The target is a bacterial sulfotransferase family protein: MSDLGTRPKILALWSAPRSRSTAFFRMMCERGDFQVLHEPFSYLAEFGQVEVDGEQRRTEADVLAAMRTTAGRSPLFFKDTTDERYPGVLADRRFLGEDAAHTFIIRHPAETIASYHAVNPDVRRHQIGFEAQYELFQAAWEATGRTPVVIDGNDLVERPEAVVEAYARATGIPYLEKALSWQPESRKEWRPSERWHSDVSTSSGFTAERRKHDVDVASHPVLGGYLEHHLPFYEKLRAHRLAV

The starting nanobody, numbered sequentially like the target: QVQLVESGGGSVQAGGSLRLSCAASGQTSSLLLLGWFRQAPGKEREGVAALNTIVGSPYYADSVKGRFTVSLDNAKNTVYLQMNSLKPEDTALYYCAASSLWFRPWTRPEFYSYWGQGTQVTVSA

Computed backbone of the complex, before any changes:
């Protein structure tokens, strides 16, 4: 038997929108030991279909089957957002408990709501995403009997080596320090950008992207309600975050 | 499905420049890896440049580093290959390729799901 053991075949990172998952995604691309997909379930929900591995997939079951086939060749990492609920993922006990290690990244909802509203003023309450994120967290916990890994997005930016090392230990993947070389001081020709979603743009500098948004979410007549709804789910997730 | 159409090929003298374009159409939102390949007569298809569409990281074959630049215009769904300081050895049929999966090494043509028809580049001495 040539089973190399502890590394997951599929590694998932689930994020409410605007939670700094792009930096983590960049690191996973730099590692070189995973095949990588970007937001297949969110794209499926938005467009009614998504291309995975050369074929259009039109249901969550089809995406899940494609991921299993893809992961049979070598390990697969994907990140996705919980701006939608994914009933097909939630119904697949094998995917939740056996095929994939499910991990989560969080950021305070006051920050994520402000960021989301700045790019889409019409954002709806459910799209803030912590309720659906917590539902997935509970489903993964129930299916495995183990607390899923949670990382804090601000901790990731402030202490990337500690967070990534703890994440690697908790998920059974090697810690690859070289994949963190995208730090702004060490990567003149490459800049991290919160704007690198599905397009390539001239990136803003790291300091320019730390500007606060003008909206005060807590006192906003609509967004304050979004914060009130999602904060309890965020706090439940945060209670399980990796200590760094 | 995704369709890729290259343009911008042609003939130039050594030391000249060309800009290749690859227009992508169809369901392009999930494309993560965009690449340029080339094939000279009698030779194997080889990777020239690639781009990660989410993080913006470019990759280049050693033979073209410093001379070629890959970029993406998302508004036009178009990938470019700027080729400067062209040499006769750069003469080839140039192909655009795409995948929804990110892999290393990016130079393996079997990992790309979609291919253009190619555009000819000829560099005379």
């Amino acid at each position: 038997m040539s089973d190399l053991g502890t590394r997951p075949k599929i590694l998932a990172l689930w994020s409410a929108p605007r939670s700094r998952s792009t930096a983590f995604f960049r690191m996973m691309c730099e590692r070189g030991d995973f095949q990588v997909l970007h937001e297949p379930f969110s794209y499926l929900a938005e467009f009614g279909q998504v291309e995975v591995d050369g074929e259009q997939r039109r249901t969550e079951a089809d995406v899940l089957a494609a991921m299993r086939t893809t992961a049979g060749r070598s390990p697969l990492f994907f990140k996705d957002t919980t701006d939608e609920r994914y009933p097909g993922v939630l119904a697949d006990r094998r995917f939740l408990g056996e095929d994939a290690a499910h991990t989560f990244i969080i950021r305070h909802p006051a920050e994520t709501i402000a960021s989301y509203h700045a790019v889409n003023p019409d954002v709806r309450r459910h799209q803030i995403g912590f309720e659906a994120q917590y539902e997935l967290f509970q489903a993964a916990w129930e299916a495995t009997g183990r607390t899923p890994v949670v990382i804090d997005g601000n901790d990731l930016v402030e202490r990337p080596e500690a967070v990534v090392e703890a994440y690697a230990r908790a998920t059974g993947i090697p810690y690859l320090e070289k994949a963190l070389s995208w730090q702004p001081e060490s990567r003149k020709e490459w800049r991290p950008s919160e704007r690198w979603h599905s397009d390539v743009s001239t990136s803003s500098g790291f300091t320019a992207e730390r500007r606060k948004h003008d909206v005060d979410v807590a006192s906003h007549p609509v967004l304050g309600g979004y914060l009130e709804h999602h904060l309890p789910f965020y706090e439940k997730l945060r209670a399980h975050r990796l200590a760094v | 499905q995704v369709q890729l159409v290259e343009s911008g090929g042609g003939s130039v003298q050594a030391g000249g420049s060309l800009r290749l374009s690859c227009a992508a159409s169809g369901q392009t939102s999930s494309l993560l890896l965009l690449g340029w390949f080339r094939q000279a007569p009698g030779k194997e298809r080889e990777g020239v440049a690639a781009l990660n569409t989410i993080v913006g990281s470019p990759y280049y074959a050693d033979s073209v580093k410093g001379r070629f630049t890959v970029s993406l215009d998302n508004a036009k769904n178009t990938v470019y290959l700027q080729m400067n300081s062209l040499k006769p050895e750069d003469t080839a049929l140039y192909y655009c390729a795409a995948s929804s999966l990110w892999f290393r090494p990016w130079t393996r043509p079997e990992f790309y799901s979609y291919w253009g028809q190619g555009t000819q580049v000829t560099v005379s001495a």

All structures and binding outcomes here were computed, not measured.

## Step 1: Q27 and R104

With Q27→S and R104→V, predicted target engagement fell far below that of the starting design. In CDR1, Q27 had rested against the target's Q49 and Q56. In CDR3, R104 had hydrogen-bonded to the backbone of target E30 and lain against G32. Serine has less reach and valine has no side-chain donor, but the variant could not be placed reliably, so either change might have been responsible.

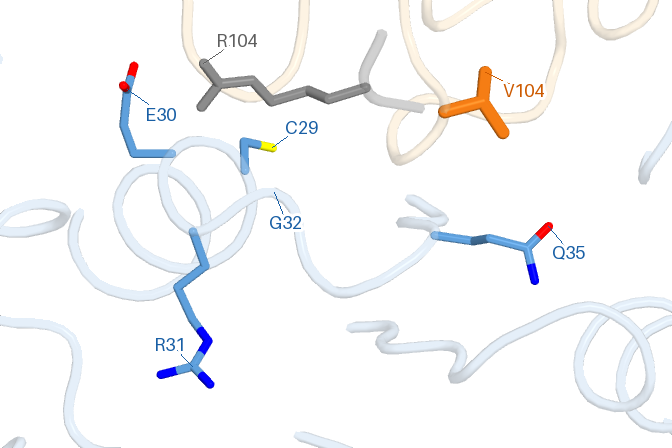
R104→V overlaid on the earlier pose near target E30 and G32, with the old side chain gray, the new one orange and target residues blue. Each close-up shows one of several predicted models, with close polar atoms joined by dashes; the discussion ignores those that don't recur across predictions.

## Step 2: I54 and Y59

The sequence containing I54→N and Y59→H, both in CDR2, was predicted to bind far more loosely, and no dependable pose emerged. I54 had sat against the target's F25 and H38, while Y59 only grazed its E30. Putting a polar amide against those rings seemed the likelier problem, though the pair was not separated.

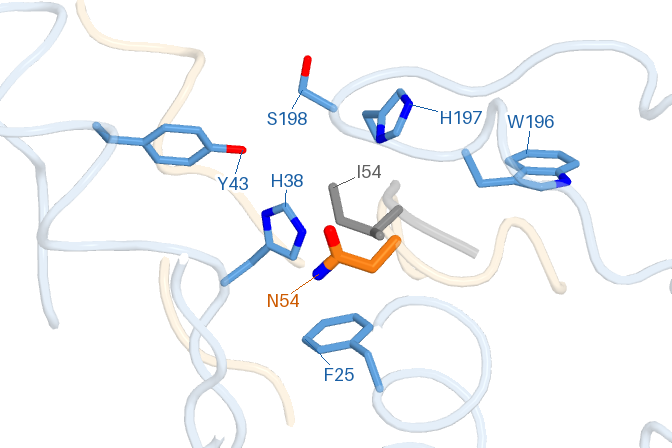
I54→N overlaid on the earlier pose, beside target F25 and H38.

## Step 3: I54

I54→F left the predicted hold tighter and became the running best. The phenylalanine kept the contacts with target F25 and H38 and also reached T22 and H197, suggesting that a larger nonpolar surface suited this ring-rich patch. The pose shifted too. Binder S29 exchanged its contact with target F47 for a hydrogen bond to Y43, framework residues L72 and N74 met target W196, and Q27 left target Q49 and Q56.

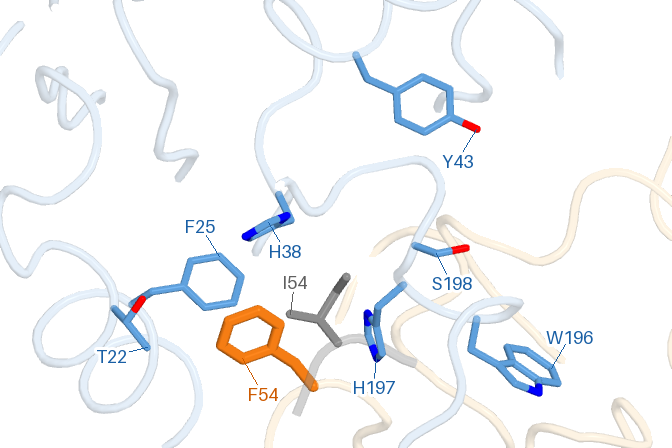
I54→F among target T22, F25, H38 and H197.

## Step 4: L101 and Y114

For L101→F with Y114→W, both in CDR3, predicted binding deteriorated sharply. F101 retained the leucine's contacts with target L37, D53 and T70 and added V52 and L76. W114 still lay against target E51 and G54 but lacked the tyrosine's hydrogen bond to E51. Elsewhere, binder N74 lost target W196, and R104 stopped packing against target E30. The bulkier rings may have disturbed how the loop seated, despite their added reach.

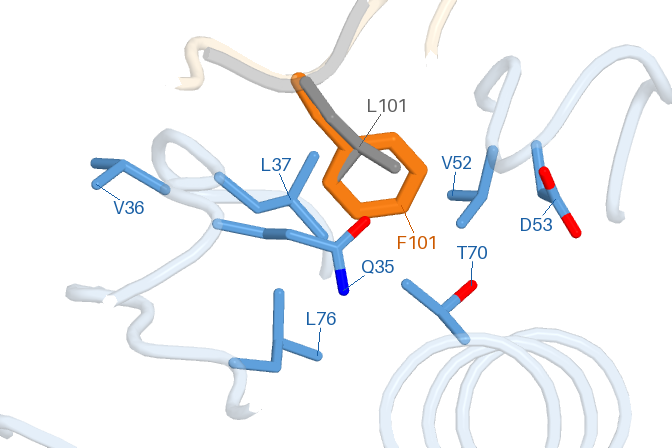
L101→F with target L37, V52, D53, T70 and L76.

## Step 5: S29, F54 and Y114

Together, S29→F, F54→I and Y114→F greatly reduced predicted engagement. They removed the hydroxyls through which S29 bonded to target Y43 and Y114 to target E51, along with the ring that reached target T22 and H197. With no trustworthy model of the complex, the loss could not be assigned to any one of them.

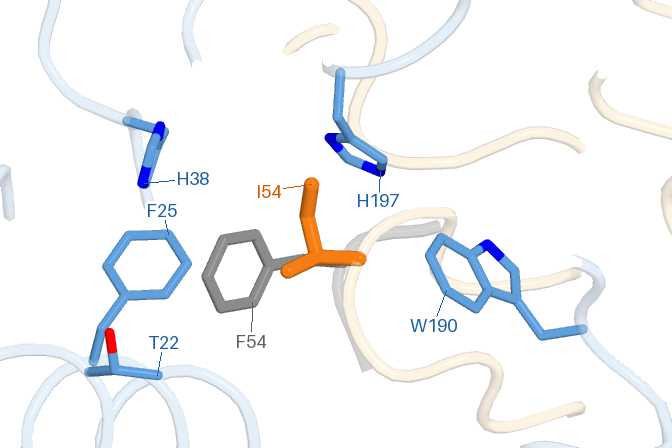
F54→I overlaid on the earlier pose, near target T22, F25, H38 and H197.

## Step 6: S29

The sequence containing S29→F alone was predicted to bind more loosely than the running best. The CDR1 serine's hydrogen bond to target Y43 gave way to ring contacts with Y43 and F47, and binder R104 again stopped packing against target E30. Aromatic neighbours might seem to invite a phenylalanine, but the position appeared to prefer something small.

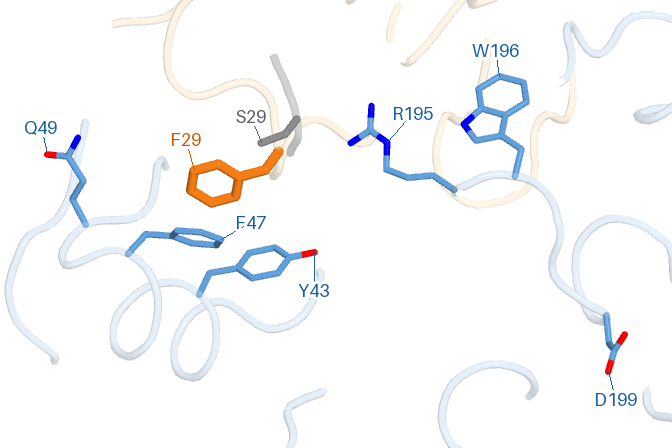
S29→F beside target Y43 and F47.

## Step 7: W102, R104 and F111

The CDR3 changes W102→M, R104→Q and F111→S left the modelled hold far looser. M102 kept the main-chain hydrogen bond with target V36 and still touched C29, but lost the tryptophan's bond to the C29 backbone and its packing against V36. Q104 stayed by target G32 while giving up the salt bridge and backbone bond to E30.

S111 lacked the phenylalanine's contacts with target Q35, R73 and S74. Binder F103 also left target F34 and Q35, and L72 left W196. Losing the indole donor and the positive charge plausibly mattered, though neither was tested alone.

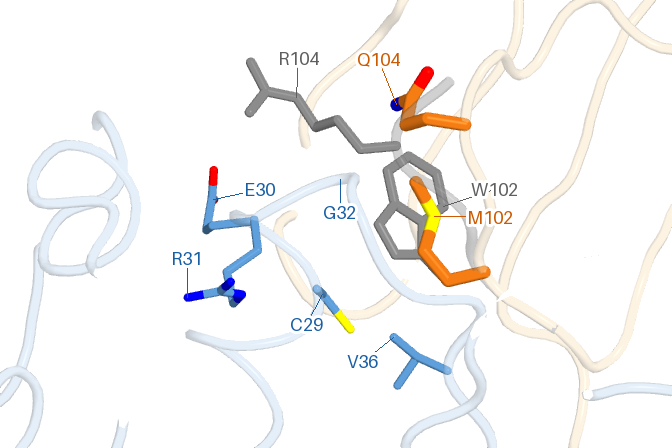
W102→M and R104→Q near target C29, E30, G32 and V36.

## Step 8: S113

With S113→W, predicted binding deteriorated. This CDR3 serine had hydrogen-bonded to the backbone of target G54, whereas the tryptophan spread across L37, E51, V52, D53 and G54 without that bond. Binder L101 gained a contact with target Q35, but S100 lost its hydrogen bond to target E51. Broad coverage of this acidic stretch apparently did not repay the lost polar contacts.

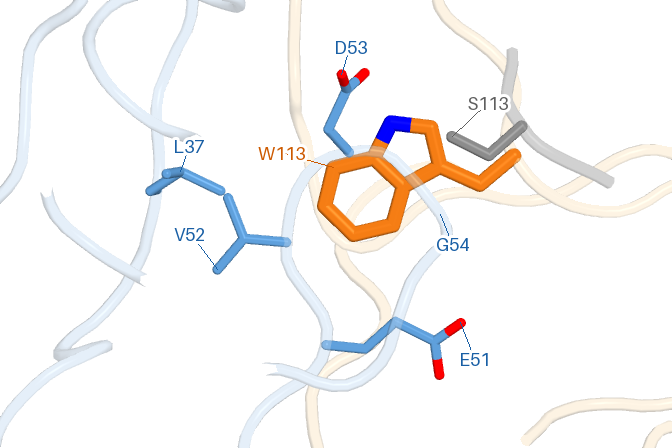
S113→W against target L37, E51, V52, D53 and G54.

## Step 9: F54, V55 and Y114

The combination of F54→I, V55→L and Y114→F improved predicted engagement and became the running best. In CDR2, V55 had touched only target R26, while the longer leucine also reached F25 and C29. I54 kept target F25, H38 and H197 but not T22. F114 stayed against target E51 and G54 without the hydrogen bond.

The pose shifted, returning binder Q27 to target Q49 and Q56 and S29 to F47, at the expense of the bond to Y43 and the framework contacts with W196. Better nonpolar coverage by L55 was an attractive explanation, but it was not isolated. F54→I and Y114→F had also appeared in step 5, so their effect evidently depended on the accompanying change.

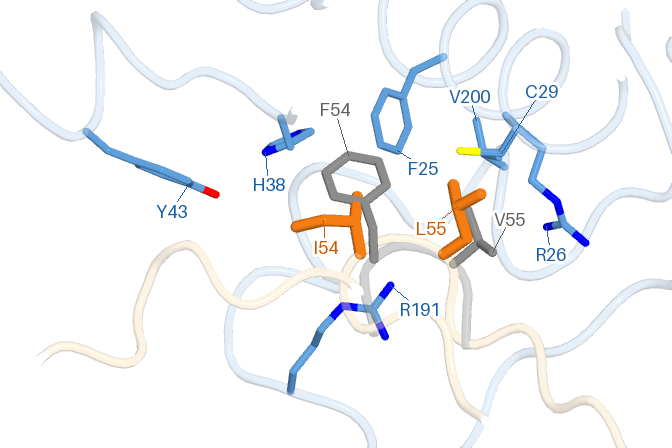
F54→I and V55→L with target F25, R26, C29 and H38.

## Step 10: I54 and F114

The sequence containing I54→T and F114→W was predicted to bind far more loosely, and its placement was uncertain. Threonine offered a smaller, more polar surface to target F25, H38 and H197, while tryptophan added bulk by target E51 and G54. The result echoed steps 2 and 4 without showing which change cost more.

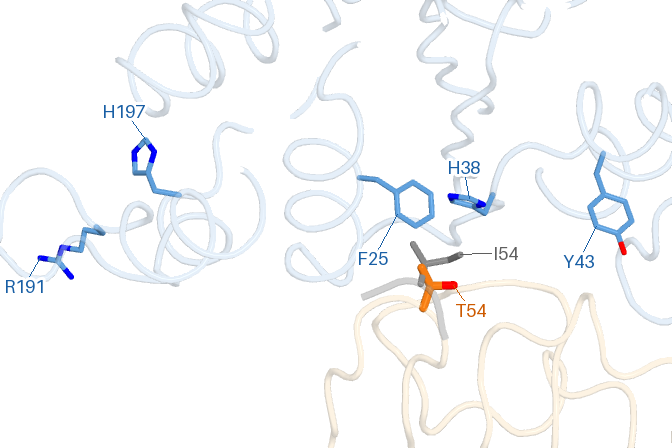
I54→T near target F25, H38 and H197.

## Step 11: L32 and P58

L32→F with P58→Y left the predicted hold much looser, with no convincing pose. L32 in CDR1 had nestled against target F25, V36 and L37, and P58 in CDR2 had touched target E185. A ring might have crowded the leucine's site, or removing the proline might have altered the shape of CDR2.

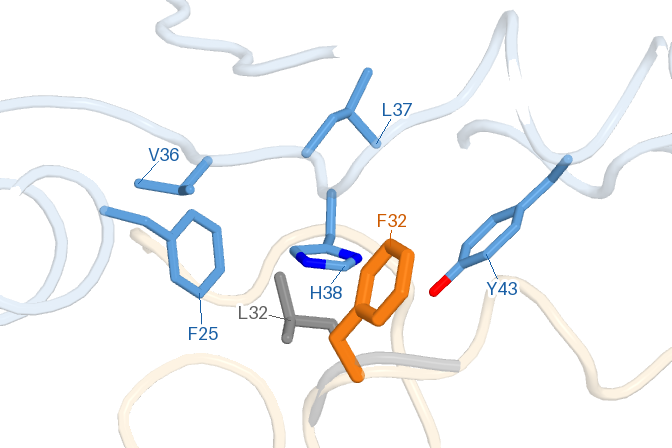
L32→F overlaid on the earlier pose, beside target F25, V36 and L37.

## Step 12: I54 and L101

For I54→F with L101→F, predicted binding deteriorated. This time F54 met target T22, F25 and R26, leaving H38 and H197, while F101 again added target V52 and L76. In the shifted pose, binder Q27 hydrogen-bonded to target Q49 and Q56 and S29 to Y43, but CDR1 lost packing against Q56, F47 and Y43. Since F54 had helped in step 3, suspicion fell on F101, although F54 might also have fitted less well beside L55.

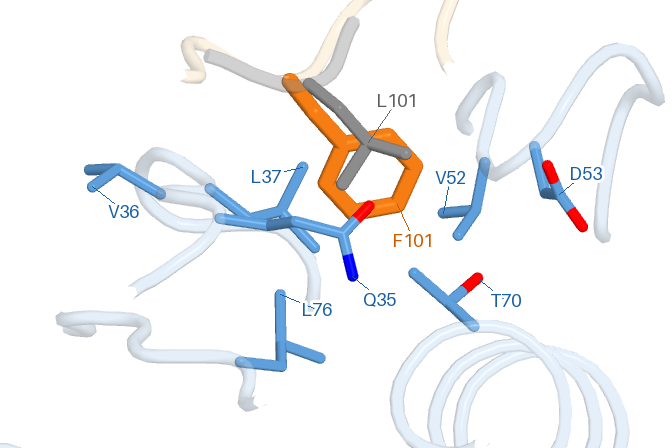
L101→F among target L37, V52, D53, T70 and L76.

## Step 13: S29, L51 and I54

With S29→Y, L51→R and I54→D, predicted engagement was greatly reduced, and the complex could not be modelled with confidence. S29 had touched target F47, L51 in CDR2 had touched W190, and I54 had lain against F25, H38 and H197. Another large ring at binder position 29 and charges in place of nonpolar contacts were all plausible liabilities.

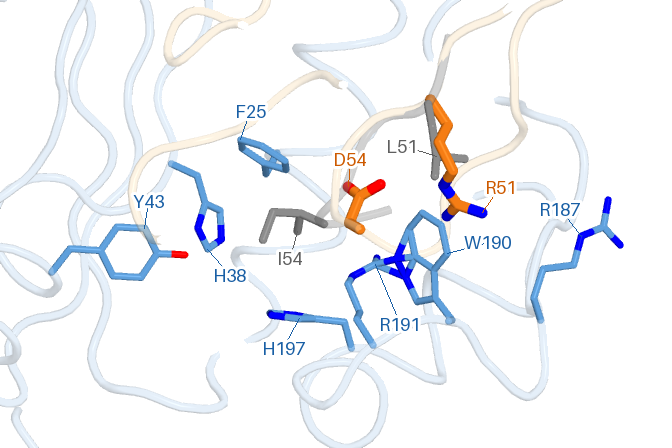
I54→D and L51→R overlaid on the earlier pose, near target F25, H38, W190 and H197.

## Step 14: S57 and L101

The sequence containing S57→Y and L101→I was predicted to bind far more loosely and yielded no reliable pose. S57 in CDR2 had hydrogen-bonded to target R26, a bond the much longer tyrosine might not reproduce. Isoleucine branches nearer the backbone than leucine and may have fitted target L37, D53 and T70 differently. Their separate effects remained unknown.

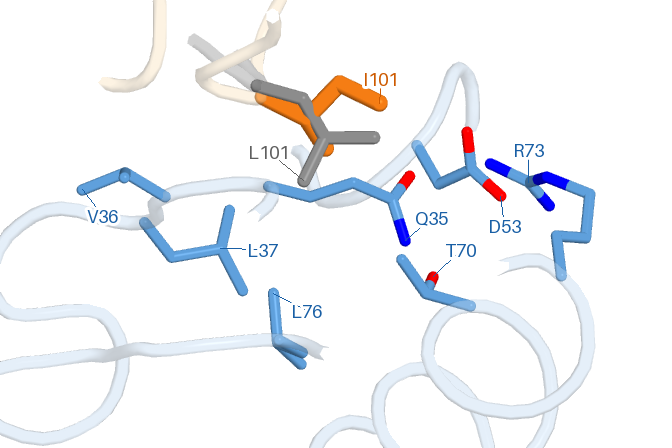
L101→I overlaid on the earlier pose, beside target L37, D53 and T70.

## Step 15: L32, L55 and S100

L32→V, L55→D and S100→R left the expected hold far looser, again without a credible pose. Valine shortened the side chain facing target F25, V36 and L37, and aspartate put a charge where leucine had covered target F25, R26 and C29. S100 in CDR3 had hydrogen-bonded to target E51 and the D53 backbone. Arginine complements such acidic residues in charge but may have been too long to fit.

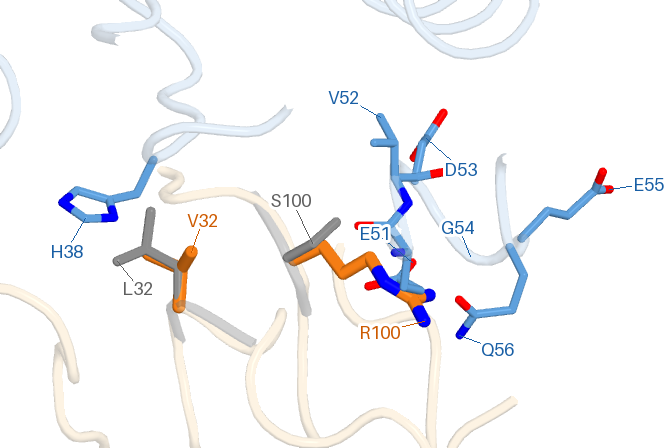
S100→R and L32→V overlaid on the earlier pose, near target H38, E51 and D53.

## Step 16: S29 and F111

For S29→A with F111→Q, predicted binding improved, making this the running best. Alanine touched target F47 as serine had, and neither F111 nor Q111 made a persistent target contact. The pose shifted, and binder L51 and L72 moved off target W190. These contacts did not explain the gain.

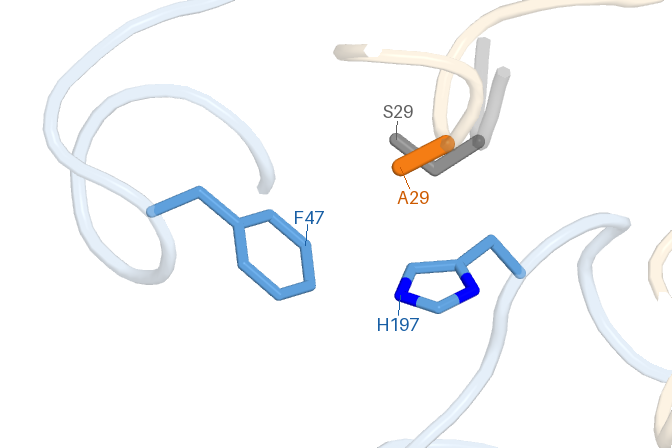
S29→A with target F47 and H197.

## What the predictions favor

The best design overall came from step 16 and carried S29→A, V55→L, F111→Q and Y114→F. It had a confidently modelled interface and was predicted to bind far better than the start.

Its sequence: QVQLVESGGGSVQAGGSLRLSCAASGQTASLLLLGWFRQAPGKEREGVAALNTILGSPYYADSVKGRFTVSLDNAKNTVYLQMNSLKPEDTALYYCAASSLWFRPWTRPEQYSFWGQGTQVTVSA

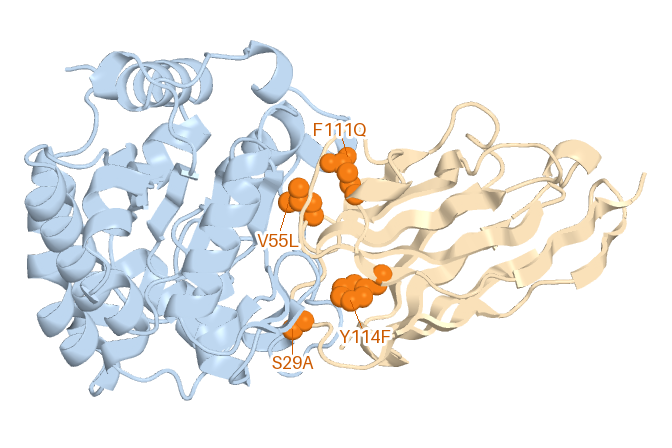
The final complex, with the target pale blue, the binder pale orange and side chains that differ from the start as orange spheres.

The predictions favored nonpolar cover for the target's F25 and its neighbours, supplied by binder L32, I54 and L55. Phenylalanine also served at position 54 alongside V55. Every variant with a polar or charged residue at binder position 54 or 55 fared much worse, though each carried other changes.

In CDR3, they favored keeping W102 against target C29 and V36, the positive R104 at target E30, and L101 against target L37, D53 and T70. The target's E51 to G54 stretch suited small hydrogen-bonding residues, serines at binder positions 100 and 113, with phenylalanine or tyrosine at 114. In CDR1, they favored a small residue at 29 beside target F47, with S30 contacting target Y43 and E51.

The main thing to avoid was excess bulk. Large aromatics at binder positions 29 and 113 each lowered predicted binding on their own, and phenylalanine at 101 and tryptophan at 114 appeared only in poorer designs. Touching more of this target was no guarantee of a better predicted fit.